A lone tryptophan, flanked by charged helical side chains and a loop bearing phenylalanine and valine, marked the site chosen on the terminase small subunit from Eubacteriales. All structures and binding outcomes described here were computed, and none was measured at the bench.

Target sequence: MANKRLNVTRREFSDSYRRHYRLYKNTIGDSKTRRLILFYSVECGLKSLIMKNTGNDTYEKLEKYCKGHGKGELVGHNIKEMLKEVNPRNAFVLKNIELKGSGGSVEPKKFNEMWRYGVAVADAREEEKAEYTLAKIAEWLNTRL

Starting minibinder sequence: HLSRPTQHRQLAQDLRIALDQLEMFRRDAQESGPGHKEAQSDFRQADAAFRSALERLRNFLNPGLTDDEVLAIAAQ

The 76-residue binder presented two helices to the target, with helix 1 passing over that tryptophan, W140. Every residue numbered above 76 below belongs to the target. Each candidate made one replacement in the working design, the best sequence up to that point.

## Candidate 1: S41Q

Binder S41, on helix 2, had no lasting contact with the target. Replacing it with glutamine left computed binding about level. The longer side chain found no steady partner either, and serine stayed.

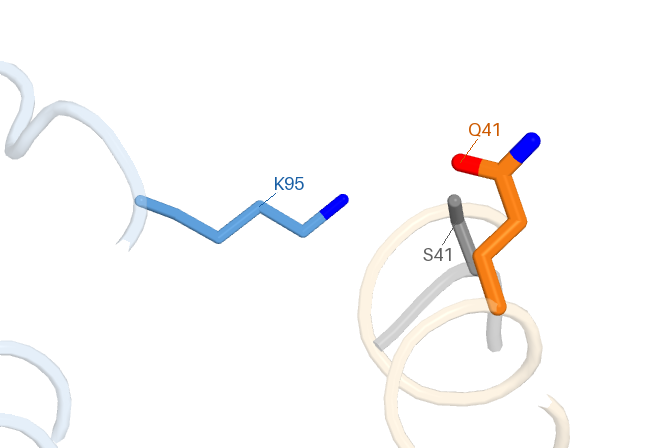
S41Q is shown near target K95, with the old side chain gray, the new one orange and target residues blue. Dashes in these pictures mark polar contacts in a single prediction; the description keeps to bonds found in a majority of the models.

## Candidate 2: D42E

D42E lengthened a helix 2 acid that formed salt bridges with target K95 and K129. The calculation showed no real preference, so aspartate remained. Glutamate lost the K95 bridge but kept the one to K129 and rested against V93, apparently an even trade.

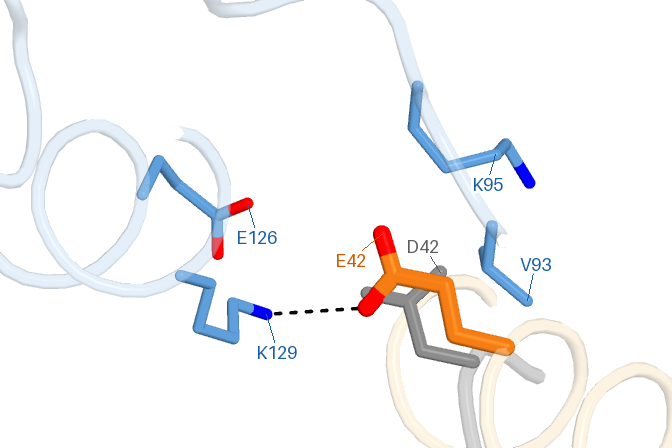
D42E is shown with target V93, K95, E126 and K129.

## Candidate 3: E38S

E38S shortened a helix 2 residue that lacked a steady target partner. Computed binding went up sharply, and the replacement was kept. Serine hydrogen-bonded to target K95, while binder I17 gained packing against K136 and E139. A short hydroxyl group may have met the lysine more readily than a long, mobile acid.

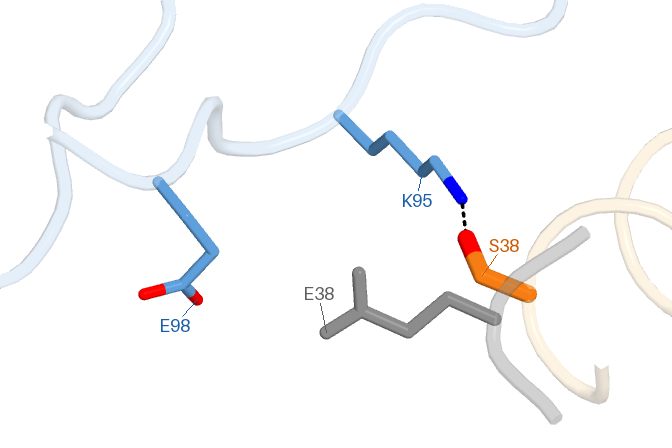
E38S is shown with target K95 and E98.

## Candidate 4: D20Q

On helix 1, D20Q neutralized an acid that paired with target K136 and made a backbone hydrogen bond to Y132. The modelled interface improved, and glutamine entered the working design. It kept the backbone bond and both touched and hydrogen-bonded to K136, while binder Q21 switched to target T133. The benefit may have come from this local rearrangement rather than from neutrality itself.

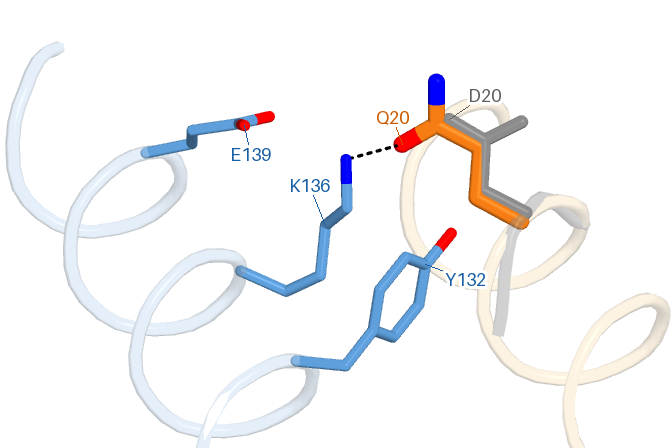
D20Q is shown with target Y132, K136 and E139.

## Candidate 5: D14Y

Binder D14, on helix 1, hydrogen-bonded to target W140 and paired with R144. Tyrosine in its place was strongly disfavored by the calculation and was dropped. It packed against W140 and engaged the target loop from N87 to F92, but the R144 bridge vanished, as did binder Q13's bonds to E139 and T143. The bulky ring probably disturbed the seating of the helix.

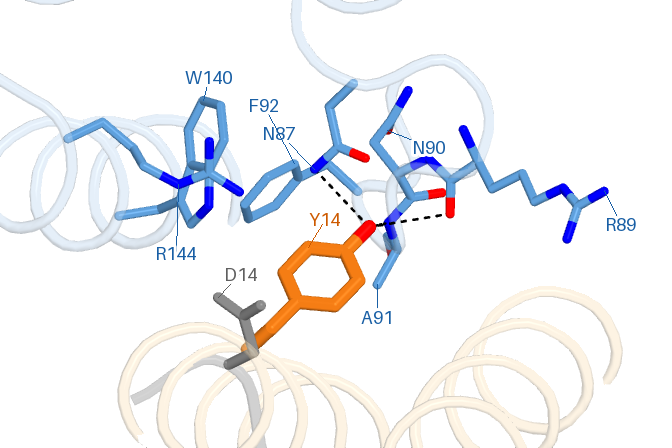
D14Y is shown with target N87, R89 through F92, W140 and R144.

## Candidate 6: Q13L

Q13L placed leucine where a helix 1 glutamine hydrogen-bonded to target T143 and the backbone of E139. Computed binding went down steeply, so glutamine stayed. Leucine still touched T143, but a hydrocarbon side chain cannot make either bond, which likely explained the drop.

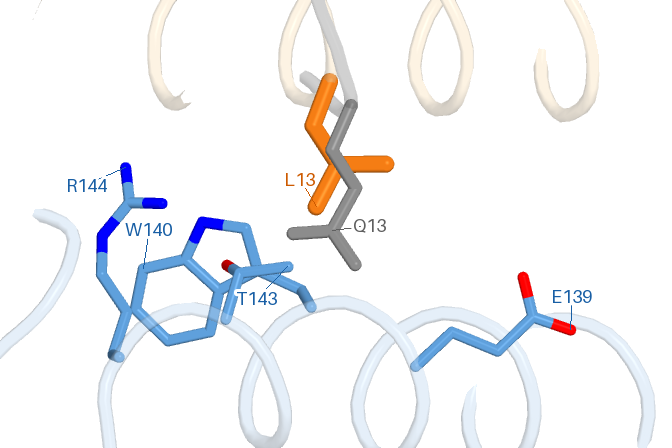
Q13L is shown with target E139, W140, T143 and R144.

## Candidate 7: Q13Y

Q13Y exchanged the same partner of E139 and T143 for an aromatic residue. The modelled interface deteriorated badly, and the candidate was set aside. Tyrosine lay against target W140 and T143 without the glutamine's hydrogen bonds, and binder I17 lost its packing on E139 and W140. Added surface seemed a poor substitute for a well-placed amide.

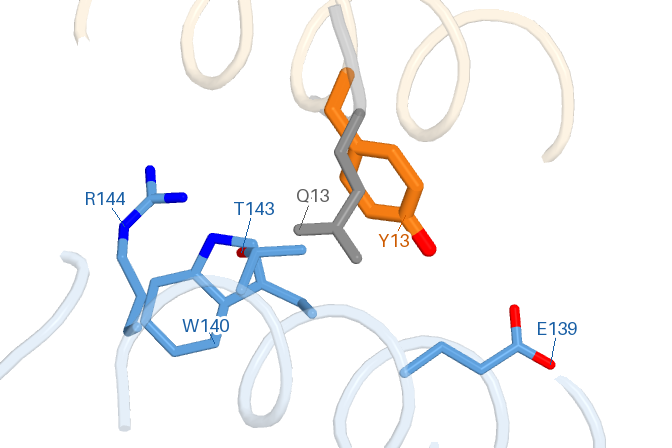
Q13Y is shown with target E139, W140, T143 and R144.

## Candidate 8: Q10A

Early in helix 1, Q10 lay along target R144 and hydrogen-bonded to the T143 backbone. Trimming it to alanine was computed to be highly unfavorable and was not adopted. The methyl group only grazed R144, suggesting that this position needed a longer reach.

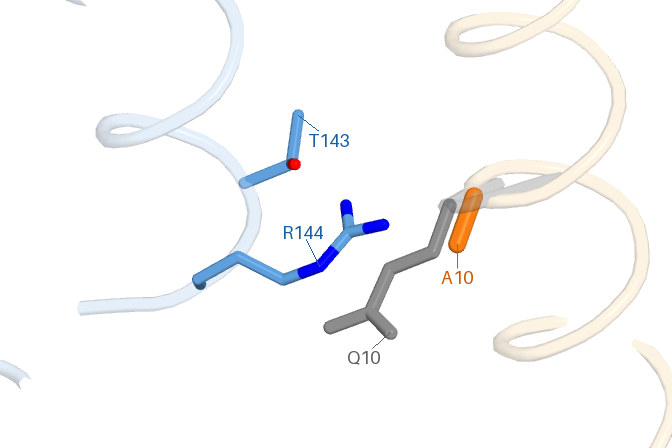
Q10A is shown with target T143 and R144.

## Candidate 9: D28Q

D28Q put an amide in place of the helix 1 acid that bridged target R125 and K129. The calculation disfavored it heavily, and aspartate was retained. Glutamine still leaned on K129 but formed neither salt bridge, so negative charge appeared important beside this basic pair.

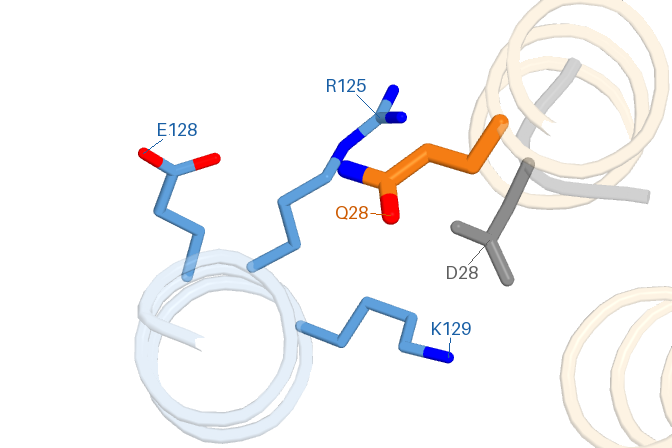
D28Q is shown with target R125, E128 and K129.

## Candidate 10: Q21R

Midway along helix 1, Q21R replaced a hydrogen-bond partner of target T133. Computed binding fell a long way, and glutamine stayed. The variant could not be placed on the target with confidence, so no contacts could explain the result.

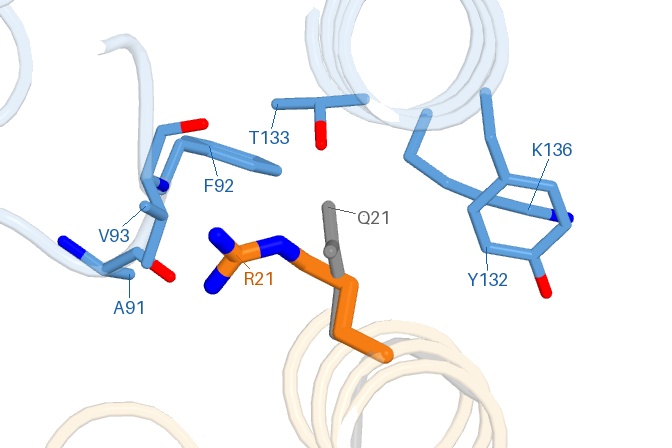
Q21R, laid onto the earlier design's pose, is shown with target A91, F92, V93, Y132, T133 and K136.

## Candidate 11: S32R

Binder S32, late in helix 1, hydrogen-bonded to target R125. Arginine there was favored by the calculation and carried forward. It lay against R125 and formed salt bridges with D123 and E126, while binder E31 paired with R125. These attractions presumably outweighed repulsion from the nearby R125 and K129.

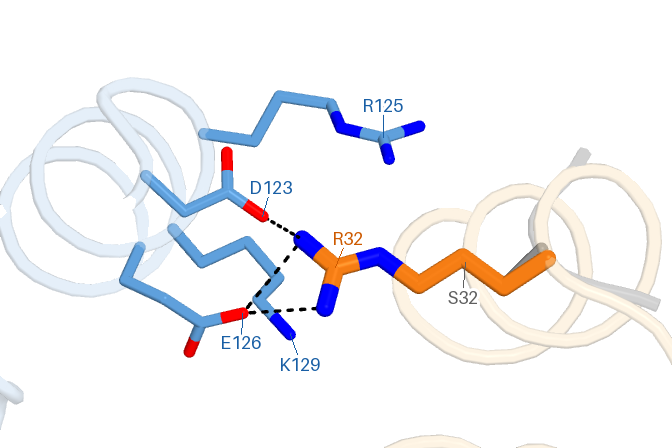
S32R is shown with target D123, R125, E126 and K129.

## Candidate 12: M24Y

M24Y introduced a ring where a helix 1 methionine rested on target K129 and Y132. Computed binding went up, and tyrosine joined the working design. It touched the same residues, perhaps fitting them better with its flat, rigid face. Binder Q21 also moved from T133 to A91 and F92, and binder Q45 gained a hydrogen bond to the F92 backbone.

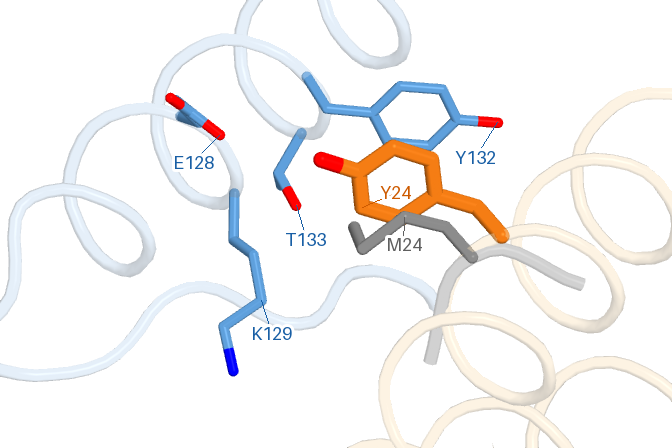
M24Y is shown with target E128, K129, Y132 and T133.

## Candidate 13: Q20D

Q20D restored aspartate in place of the glutamine bonded to target K136 and Y132. The modelled interface was about as good as before, and glutamine stayed. Aspartate regained the K136 salt bridge and added a hydrogen bond to Y132. Glutamine's earlier advantage seemed to depend on its surroundings, which now included binder Y24 and R32.

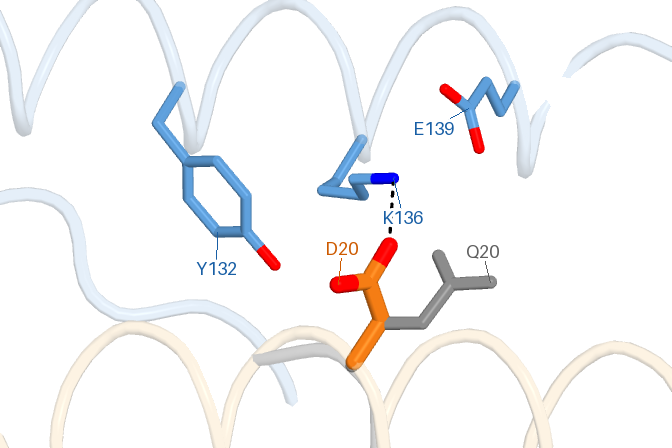
Q20D is shown with target Y132, K136 and E139.

## Candidate 14: Q10E

Q10E gave a negative charge to the side chain lying along target R144. Computed binding scarcely moved, leaving the working design unchanged. Glutamate kept the packing and added a salt bridge to R144, which suggested that length mattered more here than charge.

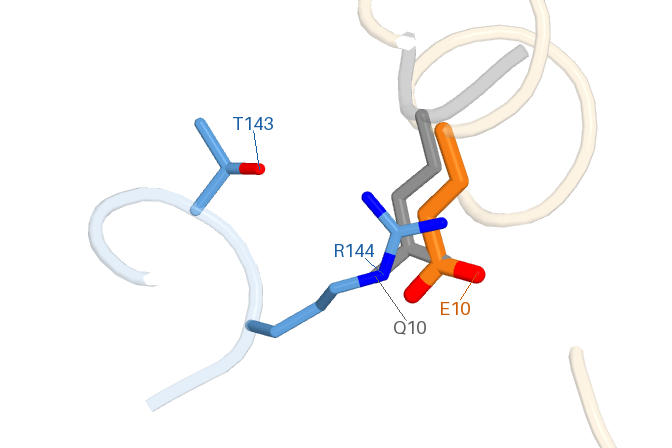
Q10E is shown with target T143 and R144.

## Candidate 15: S52L

On helix 2, S52 only brushed target R89. Leucine in its place was computed to be roughly neutral and was not kept. It did settle against R89, but this peripheral contact apparently added little.

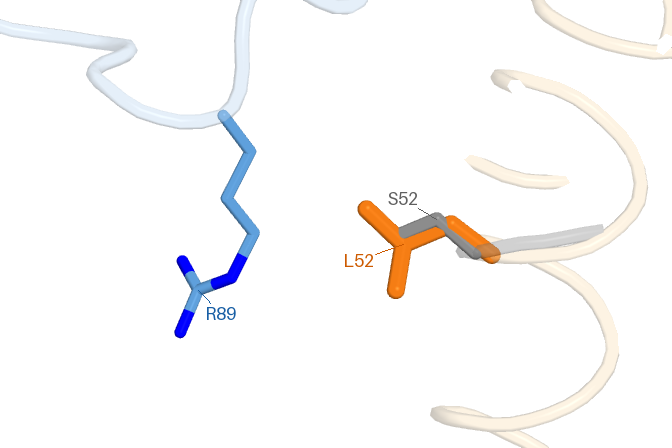
S52L is shown with target R89.

## Candidate 16: D14A

D14A removed the carboxylate that engaged target W140 and R144. The calculation was largely indifferent, and aspartate remained. Alanine lost both polar interactions and made only glancing contact with R144. The earlier penalty for tyrosine therefore probably reflected bulk more than lost charge.

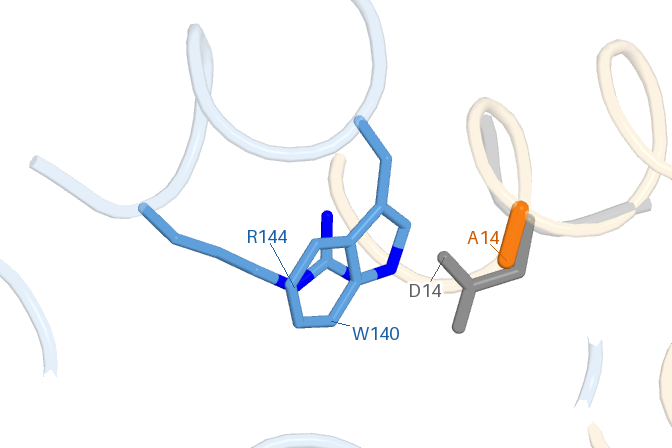
D14A is shown with target W140 and R144.

## Candidate 17: Q20E

Q20E swapped the amide bonded to target K136 for an acid of equal length. Computed binding held steady, so glutamine was retained. Glutamate kept the backbone bond to Y132 and formed a salt bridge with K136, a gain possibly offset by its closeness to the acidic E139.

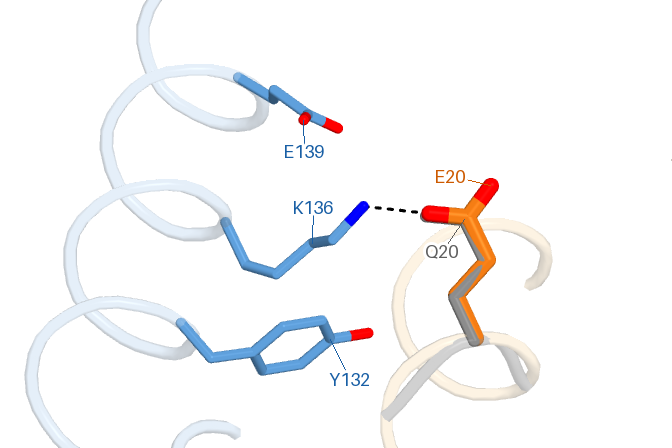
Q20E is shown with target Y132, K136 and E139.

## Candidate 18: D42L

D42L put a similarly shaped hydrocarbon where aspartate touched target V93 and bridged K95 and K129. The modelled interface deteriorated severely, and leucine was discarded. It contacted all three residues but made no salt bridges, and binder Q13 and Q45 lost hydrogen bonds. Since glutamate had been tolerated, the missing charge was the likely cause.

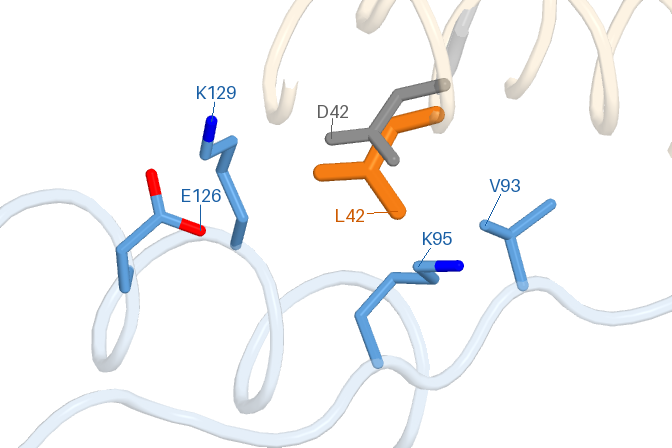
D42L is shown with target V93, K95, E126 and K129.

## The resulting design

The best design was candidate 12, which combined E38S, D20Q, S32R and M24Y. Its predicted binding was far better than that of the start, and its interface was modelled with confidence.

Final sequence: HLSRPTQHRQLAQDLRIALQQLEYFRRDAQERGPGHKSAQSDFRQADAAFRSALERLRNFLNPGLTDDEVLAIAAQ

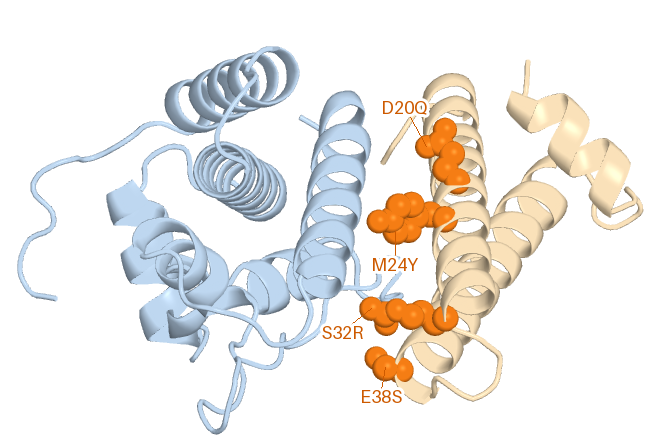
The final complex is shown with the target pale blue, the binder pale orange and the side chains that differ from the start as orange spheres.

Along binder helix 1, the predictions favored a long side chain at position 10 against target R144, glutamine at 13 for E139 and T143, and tyrosine at 24 on K129 and Y132. They also favored an acid at 28 for R125 and K129, and arginine at 32 within reach of D123. Binder I17 and F25 supplied hydrophobic packing, on W140 and V93 among others, but were never varied. On helix 2, the preferences were serine at 38 for K95 and an acid at 42 near K95 and K129.

The calculation was more permissive at position 20, where glutamine, aspartate and glutamate ended up comparable, and the replacements at 41 and 52 made little difference. Position 14 accepted either small residue tried. The changes to avoid, by these predictions, were a bulky ring at 14, arginine at 21, truncation at 10, loss of the amide at 13, and loss of negative charge at 28 or 42.